# Replacements at an antibody interface: the ferredoxin subunit of a bacterial non-heme iron oxygenase

Target, the ferredoxin subunit: MAMEKIAKLEDIPEGTMQHVEVGLEDVAIYHTSDGVYATSDVCTHASEQLSRGRLDGCIVACPKHGGKFDVRTGAAVAFPCVIPLQTFPVEIRDGMVYVDVD
Binder, an antibody Fv given as heavy then light chain: VH: EVQLVQSGAEVKKPGESLKISCKGSGYTFANSQISWVRQMPGKGLEWMGFIFVGVSDTNYAPSFQGQVTISADKSISTAYLQWSSLKASDTAMYYCARLTIRRRAIALDSWGQGTLVTVSS VL: DIQMTQSPSSLSASVGDRVTITCRASQSIDDRLAWYQQKPGKAPKLLIYAASSLQSGVPSRFSGSGSGTDFTLTISSLQPEDFATYYCQQLLTVPLTFGQGTKVEIK

Structure prediction before any mutation:
């Protein structure tokens, strides 16, 4: 319902991720070979920006303590991360990325 | 508005099974984590575990591991707490609560009204 | 497991008093600390998240401070409706443990 246009898809090359602010949310947009996903950009363990870490396929690694999440689901997949990330719905319309942070 | 509505009070005998429910509305339930919290009569709050509804992944506090089952049915926006064999020591108030991880915040931001479970012979 | 120790376990205060409740974590939890208010017969209500951020709709007389292991909840001018039990909770890692609670009674 509250989908917000936030970026051109072409500005986020495949295999990369981008930090955006959408309302009051810090959001990471991930362009993977499986699709485009969005989560909170804040690591649940260390409050670091995940978008400053590494993206390997659909797995993002937090830059501080090496914890990892699956960007498709938000699931924590490597210690010390245990609490999952908030995910946000994404749509691609006319080459633009839309995200619902509601 | 975000609401969590729990099933009604239960009076049970030791050895009986029980499944209580927590229905969420006003937000995308499938993207949420639901915690269960026990409060024994006159006592404090105890975190029992949570379910990450989107992938049905659960985490239990050690003292509750193997003692209860947390589950969810996202098609009806409902989380569950279940006992296969109740004990008198299970007599307590049980709350469900949504774990929020938004705006750099992690907290139990919305709570159900509670389900009183009384287990006595 | 991270243990959360609240003090005092109970206190009595008059309307208008400044009330301070402390919570100590057994290891650093950065700012991953929430405070809850529970009135008799009611579900807990979130007051403070991220140690110091006020939840929407919570009166400004409530404030939180601290990071690492030592945290405080302060009620700057106690009101009659603030009679309740207050809990802290760490949210760094599972189990997401609560403090044992602080009961605030009005003199």
């Amino acid at each position: 319902m509250a989908m917000e246009k936030i970026a051109k898809l072409e500005d986020i090359p495949e295999g990369t991720m981008q930090h955006v602010e959408v309302g009051l949310e810090d959001v990471a947009i991930y362009h993977t070979s499986d699709g485009v996903y969005a989560t909170s950009d804040v690591c649940t363990h260390a409050s670091e920006q995940l978008s400053r870490g590494r993206l390997d396929g659909c797995i993002v690694a937090c830059p501080k303590h090496g914890g990892k999440f699956d960007v498709r689901t938000g699931a924590a997949v490597a210690f010390p991360c245990v609490i999952p990330l908030q995910t946000f719905p994404v749509e691609i319309r006319d080459g633009m990325v839309y995200v619902d942070v509601d | 508005e975000v609401q969590l509505v729990q099933s009604g009070a239960e009076v049970k005998k030791p050895g009986e099974s029980l499944k209580i429910s927590c229905k969420g509305s006003g937000y995308t339930f499938a993207n949420s984590q639901i915690s269960w919290v026990r409060q024994m009569p006159g006592k404090g709050l105890e975190w029992m575990g949570f379910i990450f509804v989107g992938v049905s992944d659960t985490n239990y506090a050690p003292s509750f591991q193997g003692q209860v089952t947390i589950s969810a049915d996202k098609s009806i926006s409902t989380a569950y707490l279940q006992w296969s064999s109740l004990k008198a020591s299970d007599t307590a108030m049980y709350y469900c609560a949504r774990l929020t991880i938004r705006r750099r915040a992690i907290a139990l931001d919305s709570w159900g009204q509670g389900t009183l479970v009384t287990v006595s012979s | 497991d991270i243990q959360m120790t609240q003090s005092p376990s109970s206190l009595s205060a008059s309307v208008g008093d400044r009330v301070t409740i402390t919570c100590r974590a057994s290891q650093s939890i950065d700012d991953r600390l929430a405070w809850y208010q529970q009135k008799p017969g009611k579900a807990p209500k979130l007051l403070i998240y991220a140690a110091s951020s006020l939840q929407s709709g919570v009166p400004s007389r409530f404030s939180g401070s601290g990071s690492g292991t030592d945290f405080t909840l302060t009620i700057s001018s106690l009101q009659p409706e603030d009679f309740a039990t207050y809990y802290c909770q760490q949210l760094l890692t599972v189990p997401l443990t609560f403090g044992q609670g602080t009961k605030v009674e009005i003199k």

## The site

Ferredoxins are small iron-sulfur proteins that pass electrons to partner enzymes. Residues are numbered sequentially along each chain shown, so these are not standard antibody numbers. All structures here are modelled, and whether a replacement strengthens, weakens or preserves binding is likewise a computed judgement, not a measurement.

The modelled site is mostly loops. One part of the target is oily: V82, I83, P84 and L85. Beside it lie T73, G74 and A75, and then Q86 and T87. Another part offers acids, E25 and D26, next to L24. A third runs from C43 to S47.

In the starting design, heavy Q33, F50 and F52 rest against target P84, and F52 also reaches T73 to A75. Heavy R102 and R104 form salt bridges with target E25 and D26. Light R32 hydrogen-bonds within the C43 to S47 loop. Each variant below is compared with the parent sequence, the best design so far.

## Heavy N31G + V55Y

I'm sorry to bother you, but is heavy N31G + V55Y a favourable change for binding the target?

Result: No, unfavourable, by prediction. The parent sequence stays.

In the parent, heavy N31 (CDR-H1) makes only faint contact with target Q86 and T87, while heavy V55 (CDR-H2) sits against target T73. Neither new side chain is placed reliably in the model, so the contacts do not explain the decline. Nor can it be assigned to one replacement.

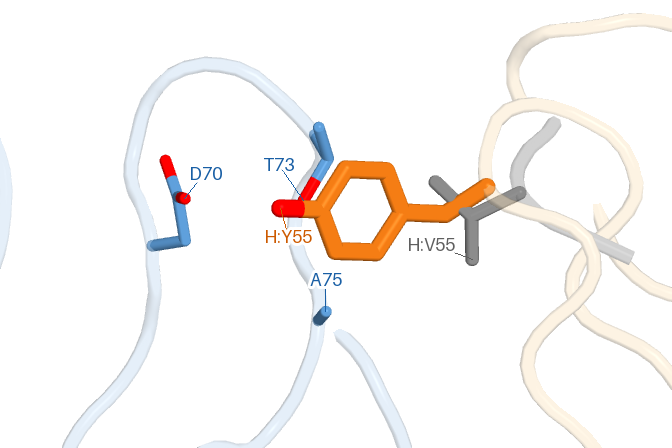
Close-up of heavy V55Y with target D70, T73 and A75; the old side chain is gray, the new one orange and the target's residues blue. The close-ups each come from a single predicted structure, whose polar contacts are dashed; the text goes by what most predictions agree on, which may be fewer bonds.

## Heavy F52Y + G54K

Suppose someone swapped in heavy F52Y + G54K, both in CDR-H2. Would that be an upgrade for binding?

Result: Yes, a large predicted upgrade. Both replacements enter the parent sequence.

Heavy F52 lies against target T73, G74, A75 and P84. Y52 keeps A75 and P84, and its side chain hydrogen-bonds to the backbone of T73. Heavy G54 has no steady contact; K54 lies along target T73 and hydrogen-bonds to T87. A likely reason is that the new polar groups suit the threonines beside the oily patch. The two shares cannot be separated.

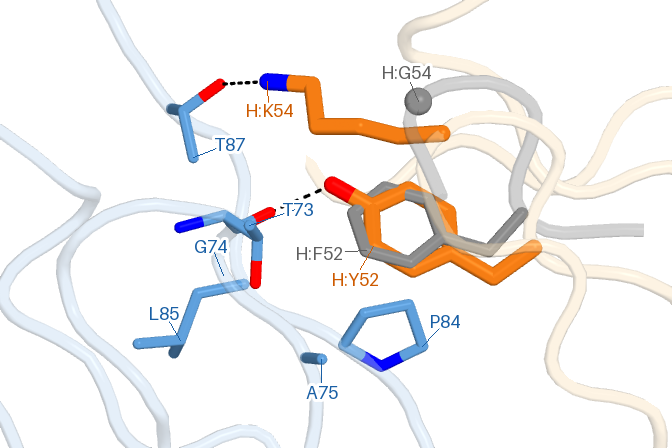
Close-up of heavy F52Y and G54K with target T73, G74, A75, P84, L85 and T87.

## Heavy I101T

When comparing with the parent sequence, could you kindly tell me if the heavy I101T version has improved binding to the target?

Result: Yes, binding is predicted to improve. T101 joins the parent sequence.

Heavy I101 (CDR-H3) leans on target L85 and Q86. T101 gives up that contact, and its side chain hydrogen-bonds to the backbone of Q86 instead. Nearby, heavy R103 loses its side-chain contact with target E25. The gain probably reflects a small polar side chain suiting exposed backbone better than an oily one.

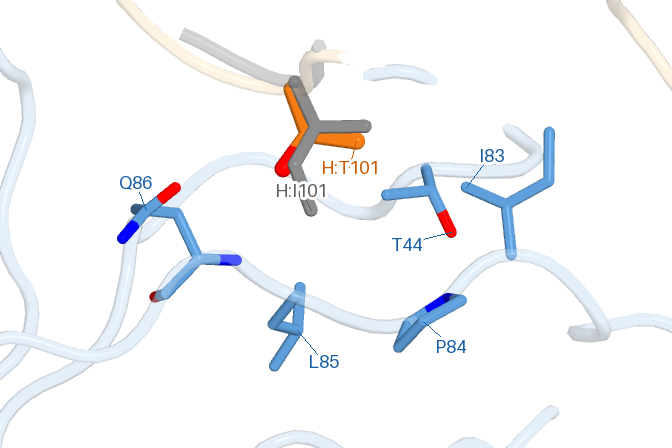
Close-up of heavy I101T with target T44, I83, P84, L85 and Q86.

## Heavy Q33I

Suppose heavy Q33I were introduced into the binder. What would happen to its binding?

Result: It would be expected to improve. I33 joins the parent sequence.

Heavy position 33 (CDR-H1) touches target P84 both before and after, so the contact list alone does not show why. The plausible difference is polarity: isoleucine is oily, like the proline it meets, whereas glutamine carries a polar amide.

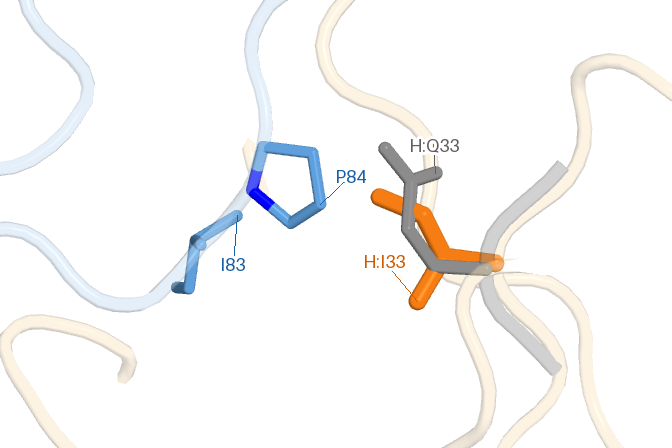
Close-up of heavy Q33I with target I83 and P84.

## Heavy R103N

Is the heavy R103N variant an improvement over the parent sequence for binding the target?

Result: No, it's predicted to be on par. The parent sequence stays.

Heavy R103 (CDR-H3) lies against target L24, and its backbone hydrogen-bonds to E25. N103 does both as well. That hydrogen bond comes from the binder's backbone, which may be why a different side chain matters so little.

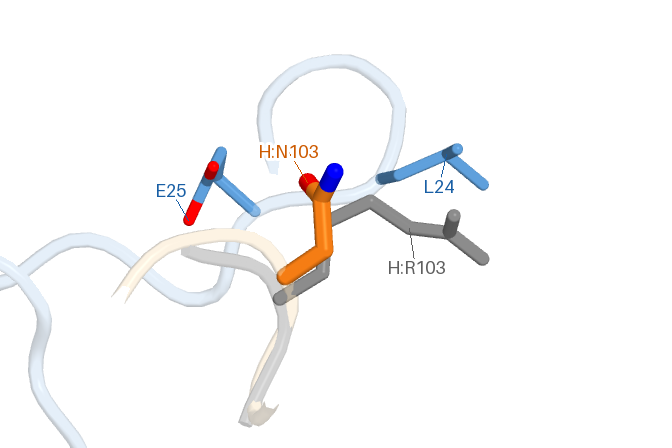
Close-up of heavy R103N with target L24 and E25.

## Light L96Y

Would you keep the light L96Y variant or drop it?

Result: Either way; predicted binding doesn't shift. The parent sequence stays.

Light L96 (CDR-L3) has only slight contact with target I83, and the larger Y96 settles firmly against it. Elsewhere, heavy N59 gains contact with target V82 and light R32 gains contacts with H45, but heavy T101 loses its hydrogen bond to the backbone of Q86. These gains and that loss may offset each other.

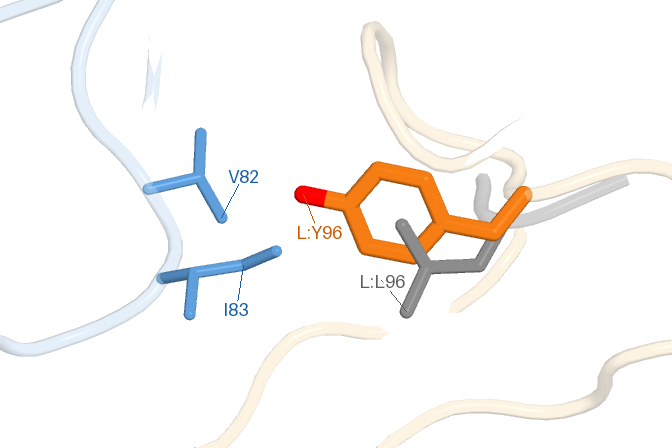
Close-up of light L96Y with target V82 and I83.

## Heavy R102K + I106N

I'm sorry to trouble you again, but is heavy R102K + I106N, both in CDR-H3, a favourable change?

Result: No, unfavourable, by prediction. The parent sequence stays.

Heavy R102 forms a salt bridge with target E25, touches Q86 and hydrogen-bonds to the backbone of V101. K102 keeps the last two and still touches E25, but the salt bridge is gone. Heavy I106 rests against target T44; N106 hydrogen-bonds to T44's backbone instead. The lost salt bridge may account for some of the decline, but the pair cannot be untangled.

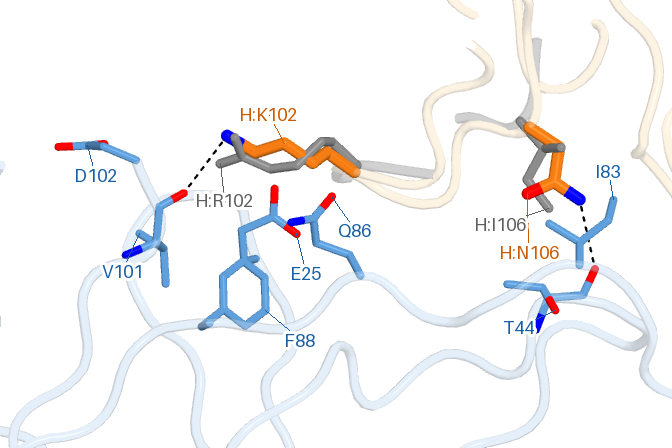
Close-up of heavy R102K and I106N with target E25, T44, I83, Q86, F88, V101 and D102.

## Heavy R103K

Suppose someone swapped in heavy R103K. Would that be an upgrade?

Result: No, more of a wash, by prediction. The parent sequence stays.

K103 keeps what R103 had: contact with target L24 and the backbone hydrogen bond to E25. Light R32 also gains contact with target H45, with no visible benefit. As with N103, the side chain here seems to count for little.

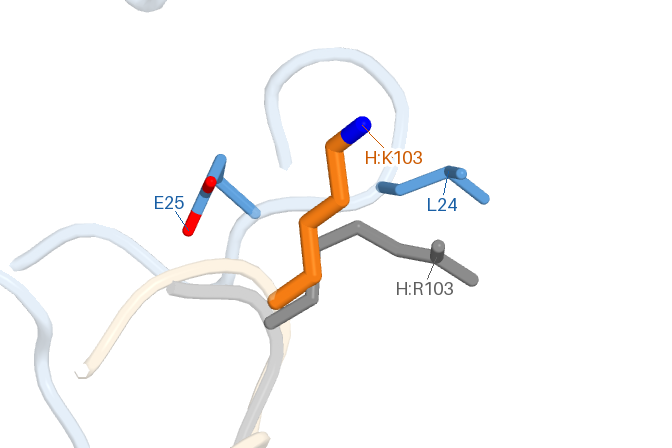
Close-up of heavy R103K with target L24 and E25.

## Heavy F50V

When comparing with the parent sequence, has the heavy F50V version improved binding?

Result: No, binding is predicted to decline sharply. The parent sequence stays.

Heavy F50 (CDR-H2) covers target I83 and P84. V50 has no steady contact with the target, and heavy L99 loses its contact with I83 too. Valine is probably too small to fill the space of a phenyl ring. A new salt bridge between heavy R103 and target E25 does not make up for it.

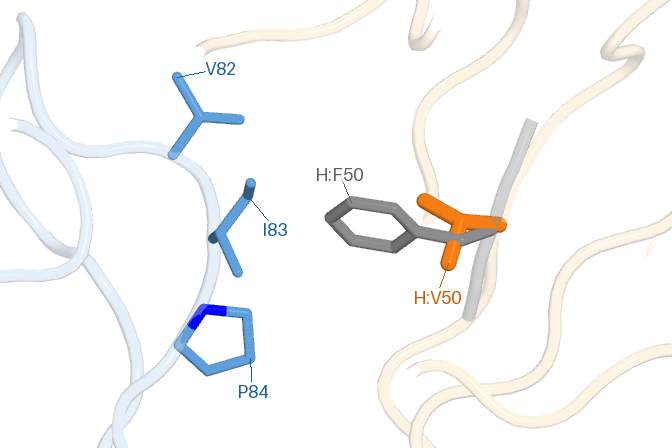
Close-up of heavy F50V with target V82, I83 and P84.

## Heavy L99F

Suppose heavy L99F were introduced. What would happen to binding?

Result: It would be expected to weaken. The parent sequence stays.

Heavy L99 (CDR-H3) rests against target I83, and so does F99. Heavy R103 even gains a salt bridge with target E25. The listed contacts therefore do not explain the decline; a bulky ring fitting less well than leucine is one possibility.

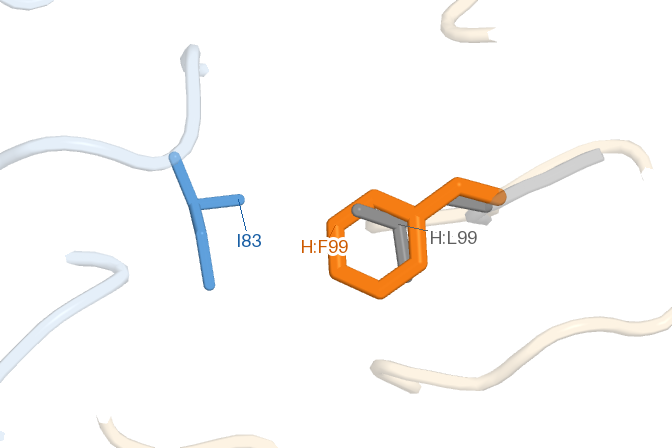
Close-up of heavy L99F with target I83.

## Heavy L99Y

Is the heavy L99Y variant an improvement over the parent sequence?

Result: No, it's a large step backward, by prediction. The parent sequence stays.

Y99 still touches target I83, but heavy F50 loses its contact with P84. Tyrosine shares phenylalanine's bulk and adds a polar hydroxyl, which may suit this oily spot even less.

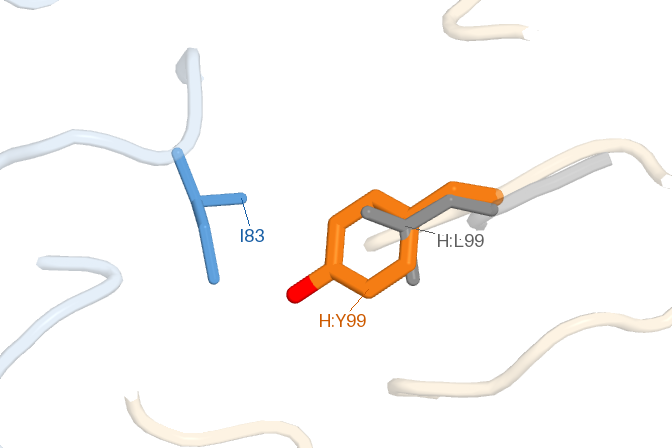
Close-up of heavy L99Y with target I83.

## Heavy Y52W

Would you keep the heavy Y52W variant or drop it?

Result: Drop it; predicted binding suffers badly. The parent sequence stays.

W52 (CDR-H2) retains every listed contact of Y52: the side-chain hydrogen bond to the backbone of target T73, and the touch on A75 and P84. Heavy R103 also gains a salt bridge with E25. The contacts do not explain so large a loss, though tryptophan's greater size may strain the fit.

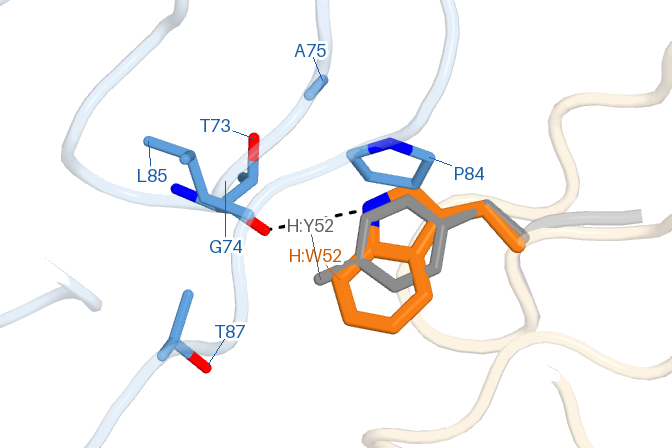
Close-up of heavy Y52W with target T73, G74, A75, P84, L85 and T87.

## Heavy I33V

Might heavy I33V be a favourable change for binding the target?

Result: Neutral, neither favourable nor harmful, by prediction. The parent sequence stays.

V33 (CDR-H1) rests against target P84 as I33 does, although heavy F50 loses its own contact there. Both side chains are oily and branched, which probably makes them near equivalents.

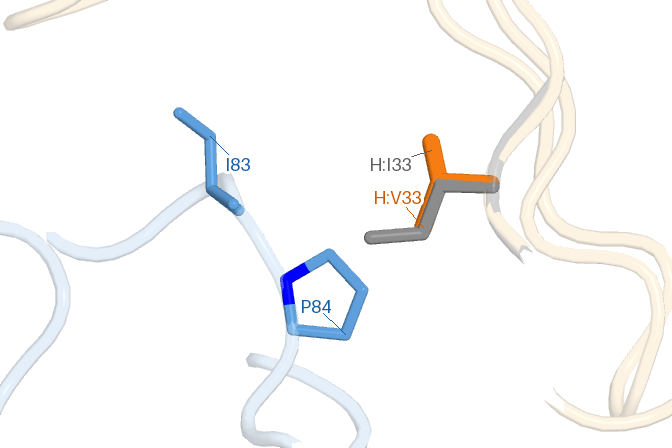
Close-up of heavy I33V with target I83 and P84.

## Light R32Y

Suppose someone swapped in light R32Y. Would that be an upgrade?

Result: No, a predicted downgrade. The parent sequence stays.

The side chain of light R32 (CDR-L1) hydrogen-bonds to the backbone of target C43 and T44 and to S47, and it rests against T44. Y32 touches T44 and H45 and hydrogen-bonds to S47, including its backbone, but the bonds to C43 and T44 are lost. Their loss is the likeliest reason.

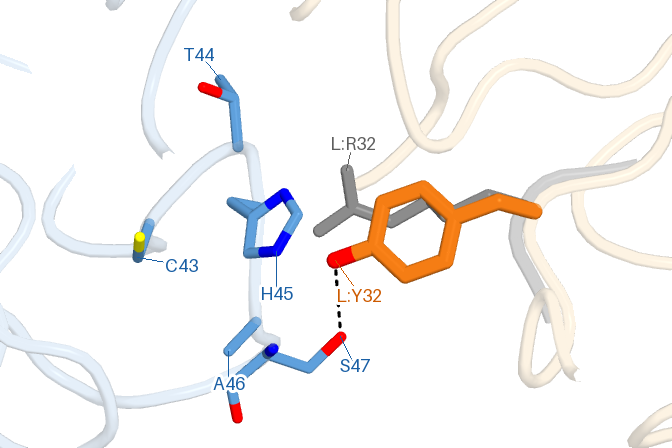
Close-up of light R32Y with target C43, T44, H45, A46 and S47.

## Heavy I106E

When comparing with the parent sequence, has the heavy I106E version improved binding?

Result: No, binding is predicted to decline. The parent sequence stays.

Heavy I106 (CDR-H3) rests against target T44. E106 turns up against I83 instead, and heavy L99 loses its contact with that same residue. Heavy Y52 gains contact with T73. A charged side chain beside an oily isoleucine is a plausible cause.

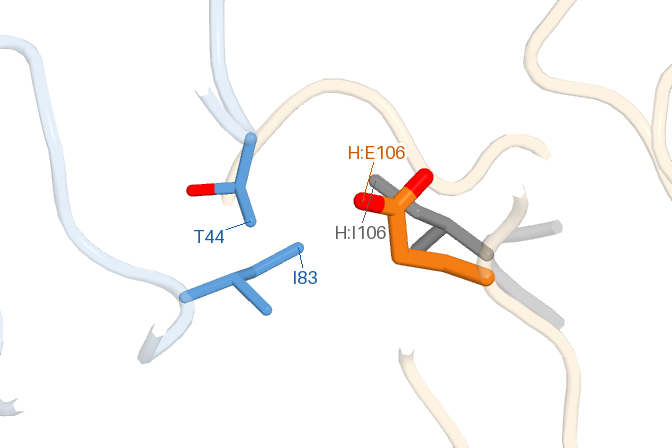
Close-up of heavy I106E with target T44 and I83.

## The final design

The best design carries four heavy-chain replacements, Q33I + F52Y + G54K + I101T, and is predicted to bind far better than the start.

Final binder: VH: EVQLVQSGAEVKKPGESLKISCKGSGYTFANSIISWVRQMPGKGLEWMGFIYVKVSDTNYAPSFQGQVTISADKSISTAYLQWSSLKASDTAMYYCARLTTRRRAIALDSWGQGTLVTVSS VL: DIQMTQSPSSLSASVGDRVTITCRASQSIDDRLAWYQQKPGKAPKLLIYAASSLQSGVPSRFSGSGSGTDFTLTISSLQPEDFATYYCQQLLTVPLTFGQGTKVEIK

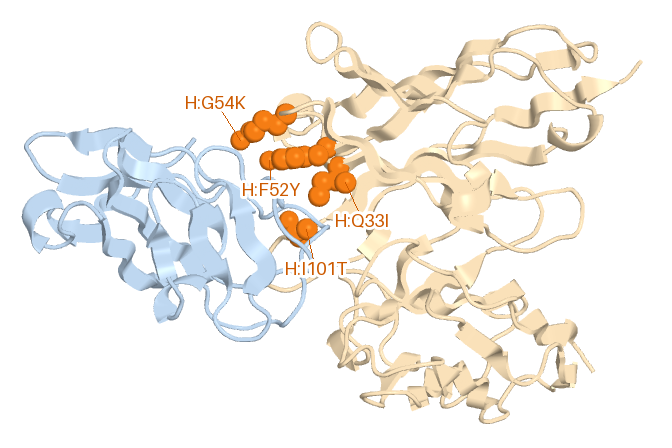
The whole final complex, with the target pale blue, the binder pale orange and the side chains that differ from the start shown as orange spheres.

## What this target wants from a binder

The predictions favor an oily, well-fitted surface against target I83 and P84. Heavy F50 should stay large, since valine costs a great deal. Heavy 33 favors an aliphatic side chain, with isoleucine and valine about equal. Heavy 99 favors leucine over either aromatic ring tried.

Around that patch, polar side chains that reach the target's loops are favored. Heavy T101 pairs with the backbone of Q86. Heavy Y52 and K54 address T73 and T87, though they arrived together and their shares are unknown. Tryptophan at 52 is best avoided.

Light R32 is worth keeping for its hydrogen bonds to the C43 to S47 loop. Heavy R102, with its salt bridge to E25, and the oily I106 also look worth keeping. The evidence for R102 comes only from a paired variant, while glutamate alone counts against a charge at 106.

Heavy 103 and light 96 tolerate the replacements tried, so they offer room for change but little expected gain. Finally, a new contact is no guarantee: a salt bridge from heavy R103 to E25 appears in three variants predicted to be worse. Preserving the fit over I83 and P84 appears to matter more.